User: The target is a bacterial protein of the DUF2190 family, possibly just one domain of it, and the binder is a nanobody.

Target sequence: MATNFVQEGKTLDYTASGADVASGEFVVVGILGGVAKTAIADGKTGAVCISGVFSVAKASGAVTQGAKLYWNSSNSNLTTTASGNTLVGVAAAAAASGDATVKILLNVGL

Starting nanobody: EVQLVESGGGLVQAGGSLRLSCAASGSFSDVKVMRWYRQAPGKQRELVASIDNRGQTAYVDSVKGRFTISRDNAENTLYLQMNSLKPEDTAVYYCWDKRRSSSGGGYWGQGTQVTVSS

In silico complex, binder last:
Amino acid sequence: MATNFVQEGKTLDYTASGADVASGEFVVVGILGGVAKTAIADGKTGAVCISGVFSVAKASGAVTQGAKLYWNSSNSNLTTTASGNTLVGVAAAAAASGDATVKILLNVGL
Amino acid sequence: EVQLVESGGGLVQAGGSLRLSCAASGSFSDVKVMRWYRQAPGKQRELVASIDNRGQTAYVDSVKGRFTISRDNAENTLYLQMNSLKPEDTAVYYCWDKRRSSSGGGYWGQGTQVTVSS
């Protein structure tokens, strides 16, 4: 066992700034996508998941499995449109145009 | 300050219907996206339905064909018509919106309880 091990790297501490973060809400931590494990009040620190597959709000339009997914902070949804948005992972499964969510594999393909 | 107030929740028997309303302060002209979420005890808050500023709607599979999201821009109100309710739909329902002028996340309502008895 390596003596410099700290943690498995599946979650990070995140400090909310400017607004509360709801449990399950998507956030961007630098270049990483994250999903809050708990509600995090403005100015407080809580855990965000940065690994795994999550159902997250999706922009209109179909998504194929493995497509790159970008976070659109203006609309608070995932999109396949790269311009102006942050790459945060890939689609773990396809999603139809009318589906409200897509399953994202966080932080893969960055 | 934007305030969102949900109403229309309550106790209903399985197979029944409810219509939730979310009254917003201020005009919807600045709104980019509106959504309904729900949270059952011991579970994470989950998206139920969304509607964008062009009127395009989307739903999660568990509610497709039973729930309808709509908005009334003249009344600044978001609706969720819930038909064929199941006990699995029991949750606190929250409205949420994201506005063009918002610098942070969107705005949340305080929630309304929906309880579906078998």
């Amino acid at each position: 066992m390596a003596t410099n091990f700290v943690q498995e790297g599946k979650t990070l501490d995140y400090t909310a700034s400017g607004a509360d973060v709801a449990s399950g809400e998507f956030v961007v931590v630098g270049i990483l996508g994250g999903v809050a494990k708990t509600a995090i009040a403005d100015g407080k620190t809580g855990a965000v998941c940065i690994s795994g597959v999550f159902s997250v709000a999706k922009a209109s339009g179909a998504v194929t499995q493995g497509a790159k997914l970008y976070w659109n902070s203006s609309n608070s949804n995932l999109t396949t449109t790269a311009s102006g948005n942050t790459l945060v992972g890939v689609a773990a499964a396809a999603a139809a145009s009318g589906d409200a969510t897509v399953k994202i594999l966080l932080n893969v393909g960055l | 300050e934007v305030q969102l107030v949900e109403s229309g929740g309550g106790l209903v028997q399985a197979g029944g219907s409810l219509r939730l309303s979310c009254a917003a302060s201020g005009s919807f002209s600045d709104v980019k996206v509106m959504r309904w979420y729900r949270q059952a005890p011991g579970k994470q808050r989950e998206l139920v339905a969304s509607i964008d500023n062009r009127g395009q709607t989307a739903y999660v599979d568990s509610v497709k064909g039973r729930f309808t999201i709509s908005r009334d821009n003249a009344e600044n109100t978001l609706y969720l018509q819930m038909n064929s309710l199941k006990p699995e739909d029991t949750a606190v329902y929250y409205c949420w919106d994201k506005r063009r002028s918002s610098s942070g996340g969107g705005y949340w309502g305080q929630g309304t309880q929906v309880t579906v008895s078998s």

Where on the target does it sit?

Reply: The site is made of loops and neighbouring strands. The target's S73 to S76 stretch meets the nanobody's CDR1 and CDR3, while its A57, S60 and G98 to T101 meet CDR2 and nearby framework. Numbering runs sequentially along each chain, with no antibody scheme. All structures and outcomes here are a model's predictions, plausible but untested by experiment.

User: What does G to P at position 104 of the nanobody do?

Reply: G104, in CDR3, has no consistent contact with the target. With proline, computed binding goes up, and this mutant becomes the parent sequence, the baseline for comparison. P104 only grazes the target's E25 and S76. The binder's Q56 settles against S60, while its K98 and W108 stop packing on S74 and A22. Proline restricts the backbone, so it may steady the loop in a useful shape.

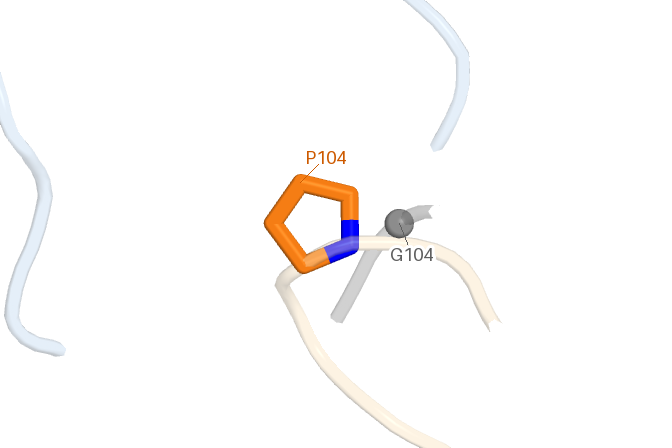
G to P at position 104, with no target residue near enough to draw; close-ups show the old side chain gray, the new one orange and target residues blue. Each close-up shows one of several predicted models, with close polar atoms joined by dashes; a bond that most other predictions lack is treated as absent in the text.

User: And K to S at position 32?

Reply: In the parent sequence, this CDR1 lysine lightly touches the target's S74 and N75. Predicted binding is about the same, so K32 stays. Serine hydrogen-bonds to N75 and the S74 backbone, and the binder's K98 packs against S74 again. Such bonds may do little more than replace bonds to water.

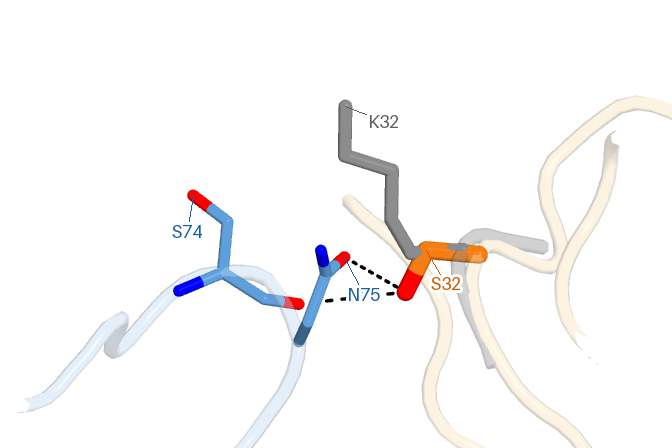
K to S at position 32, beside target S74 and N75.

User: What about W to R at position 96?

Reply: W96 in CDR3 rests against the target's S76. The mutant is a far poorer predicted binder, and the model cannot place it reliably on the target. A flexible, charged side chain probably cannot replace the broad, rigid face of tryptophan.

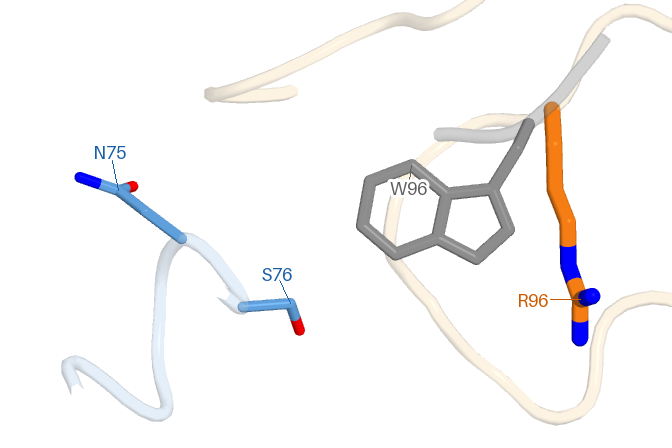
W to R at position 96, with target N75 and S76.

User: How does K to Y at position 98 fare?

Reply: The binder's K98, also in CDR3, hydrogen-bonds to the target's S76 and the backbone of S73. Computed binding goes down sharply, and no dependable binding arrangement emerges. Lysine's flexible chain and amino tip likely reach these partners in a way a stiff ring cannot.

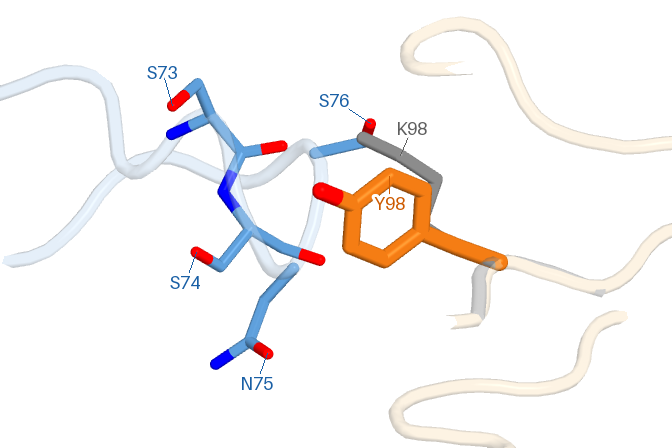
K to Y at position 98, laid onto the parent's pose, with target S73, S74, N75 and S76.

User: What happens with Q to N at position 56?

Reply: Q56, in CDR2, packs against the target's S60 and hydrogen-bonds to it. Predicted binding is stronger, and N56 joins P104 in the parent sequence. Asparagine keeps the packing but not the hydrogen bond, so the contacts alone don't explain the gain. A shorter polar side chain may fit with less loss of freedom.

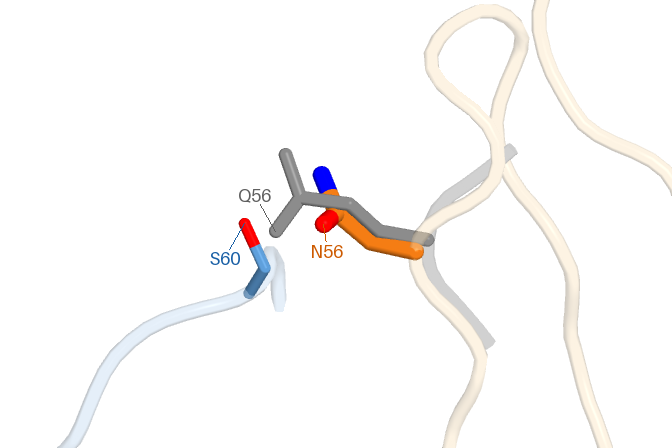
Q to N at position 56, next to target S60.

User: And R to E at position 54?

Reply: R54 in CDR2 just brushes the target's S60. Reversing its charge leaves computed binding essentially unchanged, and the parent sequence stands. Glutamate makes no lasting target contact, suggesting that the arginine's touch contributes little.

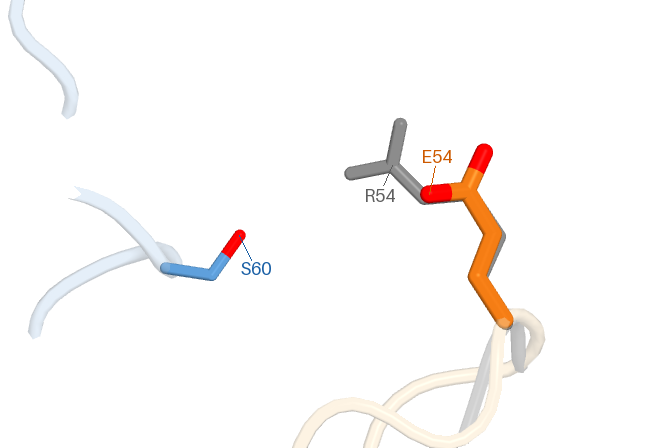
R to E at position 54, with target S60.

User: What about R to K at position 54?

Reply: This replaces the same light touch on S60 while keeping the positive charge. Predicted binding again holds level, so R54 remains. Lysine also has no regular partner on the target. The position seems to lie at the rim, where either charge is tolerated.

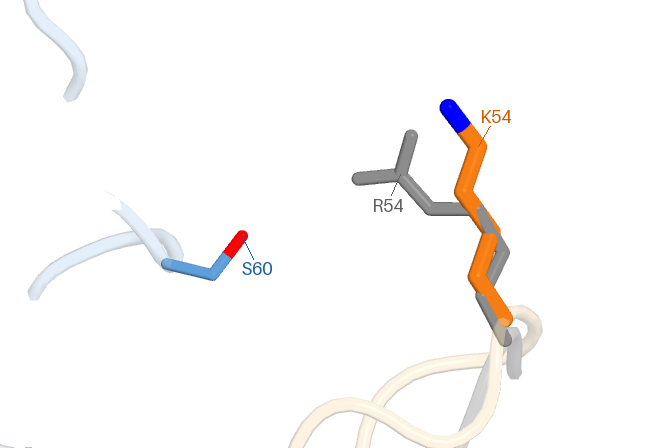
R to K at position 54, with target S60.

User: What does R to L at position 35 do?

Reply: The binder's R35, assigned to CDR1, hydrogen-bonds to the target backbone at N75 and S76. Predicted binding is much weaker, with no trustworthy placement of the nanobody. Leucine is shorter and its side chain cannot form hydrogen bonds, so it presumably leaves that backbone without a partner.

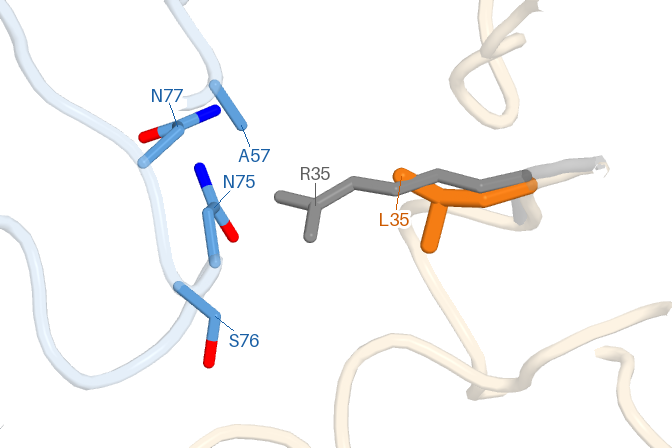
R to L at position 35, laid onto the parent's pose, with target A57, N75, S76 and N77.

User: And D to P at position 52?

Reply: D52 in CDR2 makes only slight contact with the target's S60. The mutation gives a far poorer predicted binder, whose position on the target is uncertain. So faint a contact doesn't account for that. Aspartate may help shape CDR2, a role proline would not fill.

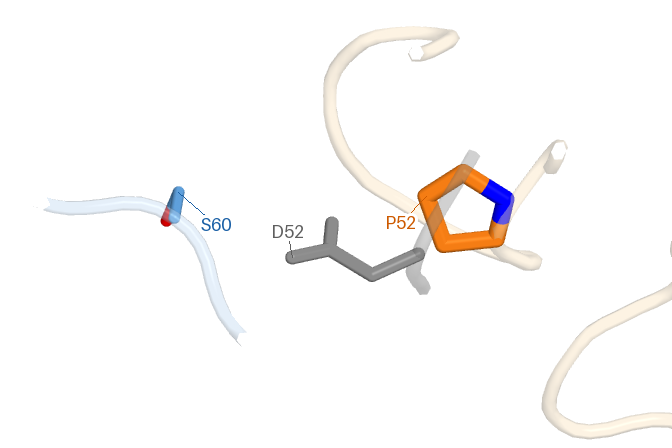
D to P at position 52, near target S60.

User: How about G to D at position 105?

Reply: G105 in CDR3 grazes the target's E25. Computed binding goes down a long way. The aspartate packs against the target's A19, but also brings a negative charge close to E25. Repulsion is the likely cost, perhaps along with the loss of glycine's backbone freedom.

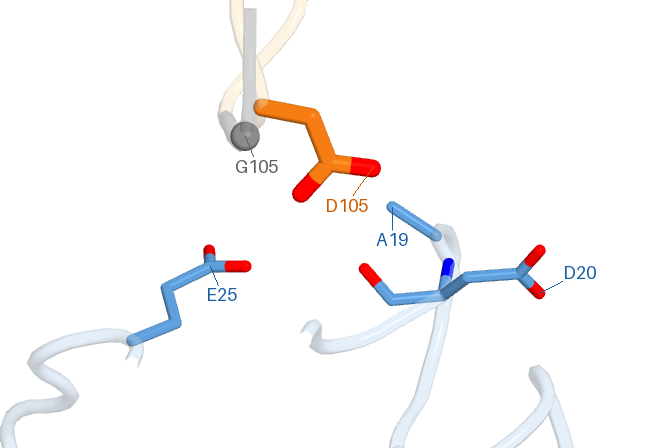
G to D at position 105, with target A19, D20 and E25.

User: What happens with R to Y at position 35?

Reply: The arginine here bonds to the target's N75 and S76 backbone. With tyrosine, predicted binding is weaker, and R35 stays. Tyrosine makes hydrogen bonds to the same stretch of backbone, but the binder's K98 loses its bond to S76. The ring may satisfy those partners only by shifting its neighbours, and it lacks arginine's charge.

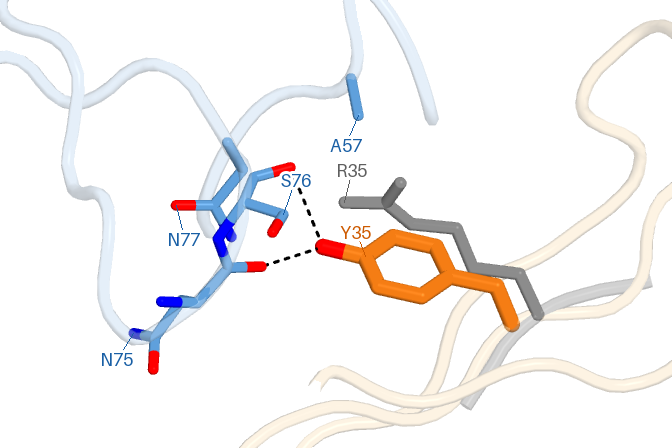
R to Y at position 35, with target A57, N75, S76 and N77.

User: And N to L at position 56?

Reply: The parent's N56 lies against the target's S60. Computed binding goes down steeply. Leucine hardly reaches S60, and the binder's A58 loses its packing against the target's G98. Leucine is close to asparagine in size, so polarity or shape probably matters: both amides sit against this serine better than the branched hydrocarbon does.

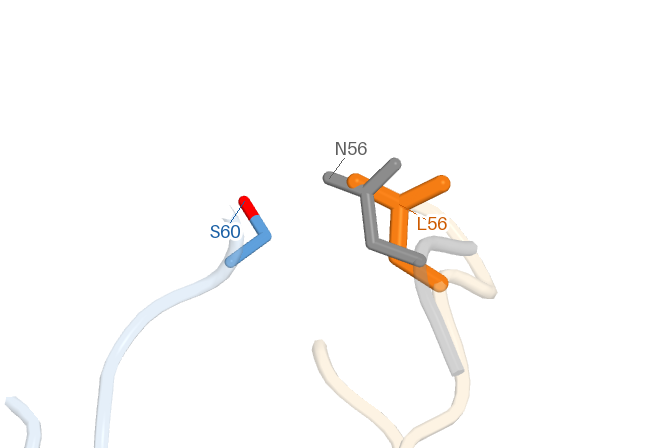
N to L at position 56, next to target S60.

User: What about S to P at position 103?

Reply: S103 in CDR3 lightly touches the target's A19. This mutant is a better predicted binder, so the parent sequence now carries P103 along with N56 and P104. The touch on A19 stays faint, but the backbone of neighbouring P104 gains a hydrogen bond to the target's S76. Adjacent prolines plausibly hold the loop where that bond can form.

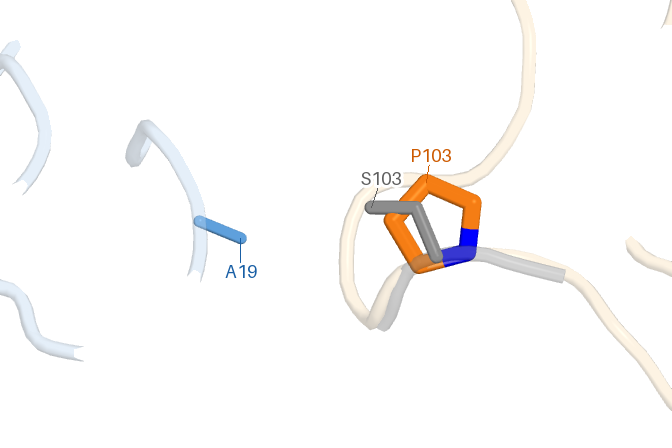
S to P at position 103, with target A19.

User: How does D to R at position 52 fare?

Reply: D52 has only its glancing contact with the target's S60. Predicted binding is far weaker, and the model finds no convincing complex. Since proline and arginine both cost so much, a small acidic side chain may be needed to support CDR2, though the target contacts don't show why.

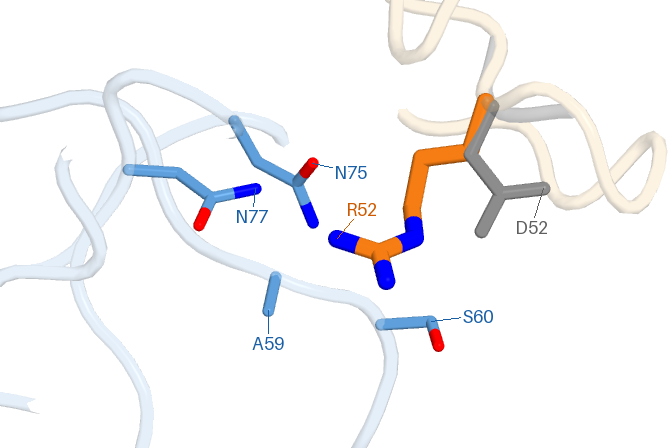
D to R at position 52, laid onto the parent's pose, with target A59, S60, N75 and N77.

User: And W to F at position 96?

Reply: The tryptophan packs against the target's S76. With phenylalanine, computed binding goes down heavily. The smaller ring scarcely meets S76, and P104 loses its backbone bond to that residue. The binder's R35 now packs against S76, and its K98 against S74 and N75, without making up the loss. Taken with the arginine mutant, this suggests that the position needs tryptophan's full size and shape.

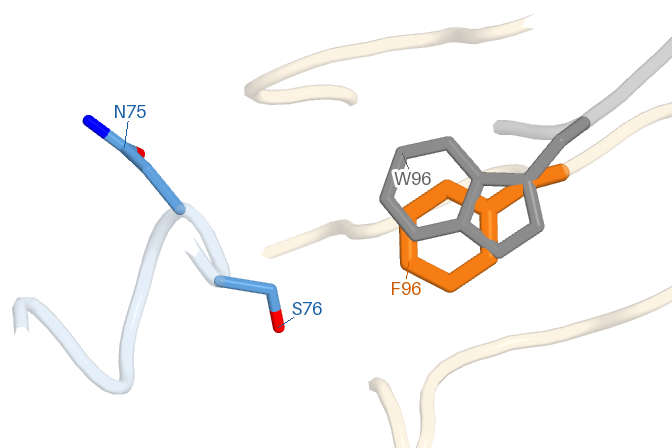
W to F at position 96, with target N75 and S76.

User: What does R to N at position 35 do?

Reply: R35 still supplies hydrogen bonds to the target backbone at N75 and S76. The mutant is a much poorer predicted binder and has no well-defined placement. Asparagine can donate hydrogen bonds, but it is uncharged and probably too short to reach.

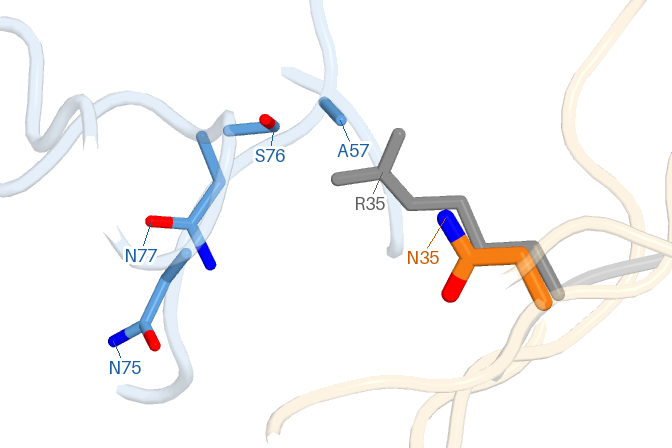
R to N at position 35, with target A57, N75, S76 and N77.

User: What about T to R at position 57?

Reply: The binder's T57, in CDR2, skims the target's G98. Computed binding hardly moves, and threonine is kept. Arginine touches G98 just as lightly, so its extra length likely points away from the interface.

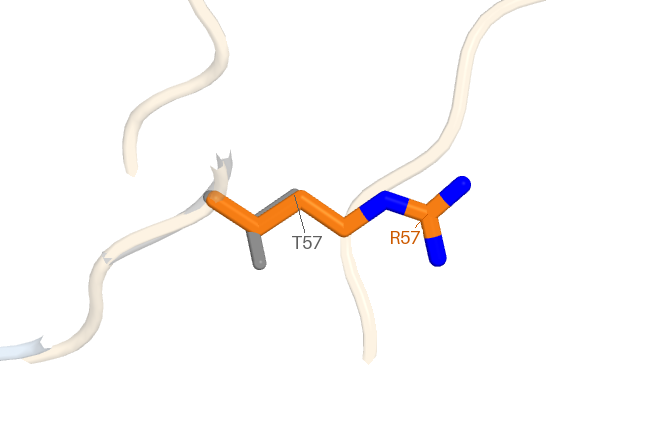
T to R at position 57, with no target residue near enough to draw.

User: What happens with R to Y at position 35 now that the parent sequence has N56 and P103?

Reply: The arginine has the same partners, the target's N75 and S76 backbone. Against this parent, predicted binding is far weaker. Tyrosine again keeps those bonds, and the binder's K98 again loses its bond to S76. This time K32 also stops packing against the target's S74, and P104 loses its backbone bond to S76. The larger drop may reflect this parent having more to lose around that serine.

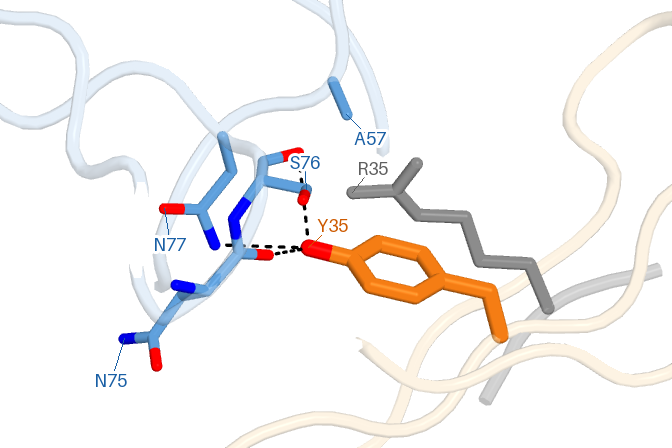
R to Y at position 35 in the P103 parent, with target A57, N75, S76 and N77.

User: And R to W at position 35?

Reply: This removes the same arginine bonds to the target's N75 and S76. Computed binding goes down greatly, and no reliable complex is found. Tryptophan is probably too bulky and rigid here. Across these replacements, arginine's combination of reach, flexibility and charged hydrogen-bond donors seems to be what fits.

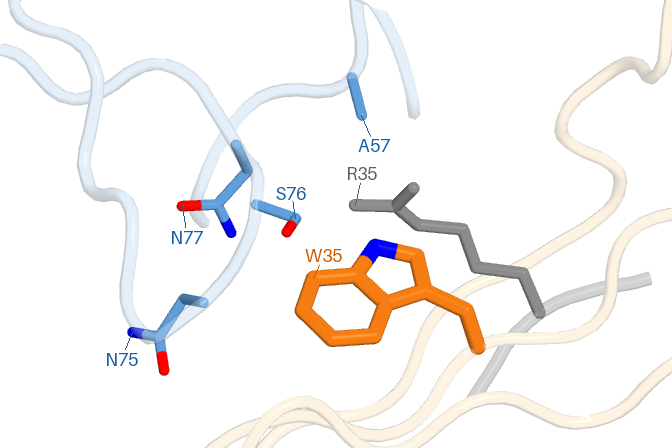
R to W at position 35, with target A57, N75, S76 and N77.

User: Which design comes out best overall?

Reply: The one with Q to N at position 56, S to P at position 103 and G to P at position 104. It is a far better predicted binder than the starting nanobody, and its interface is modelled with confidence.

Final nanobody: EVQLVESGGGLVQAGGSLRLSCAASGSFSDVKVMRWYRQAPGKQRELVASIDNRGNTAYVDSVKGRFTISRDNAENTLYLQMNSLKPEDTAVYYCWDKRRSSPPGGYWGQGTQVTVSS

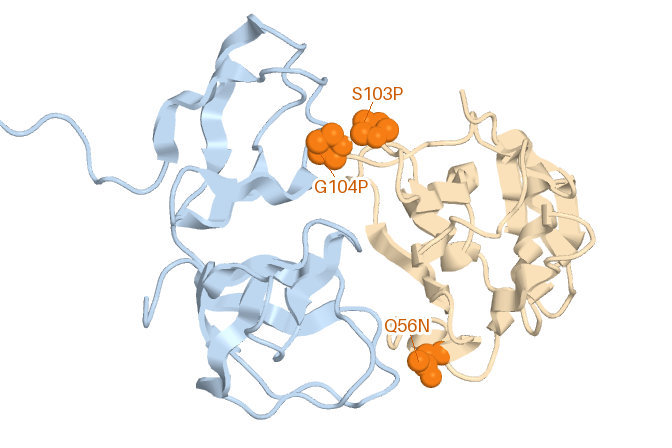
The whole final complex, with the target pale blue, the binder pale orange and side chains that differ from the start as orange spheres.

User: So what does this target want from a binder?

Reply: The predictions favor a close fit around the target's S73 to S76. That means arginine at binder position 35 and lysine at 98 for hydrogen bonding, and tryptophan at 96 for packing. Prolines at 103 and 104 are favored, probably because they position the CDR3 backbone against S76. Near the target's S60, the preference is for a short amide at 56 and aspartate at 52.

A second patch is present from start to finish, though these mutants do not test its importance. There the binder's L47 packs against the target's A57, A100 and T101, and its A58 against A100. Its Y59 pairs backbone to backbone with G98 and A100. Its K64 forms a salt bridge with the target's D99, although its D61 puts a like charge nearby.

Binder positions 32, 54 and 57 tolerate the changes tried, with no predicted gain. The predictions argue against replacing R35, D52, W96 or K98, against leucine at 56, and against an acidic side chain at 105, beside the target's E25.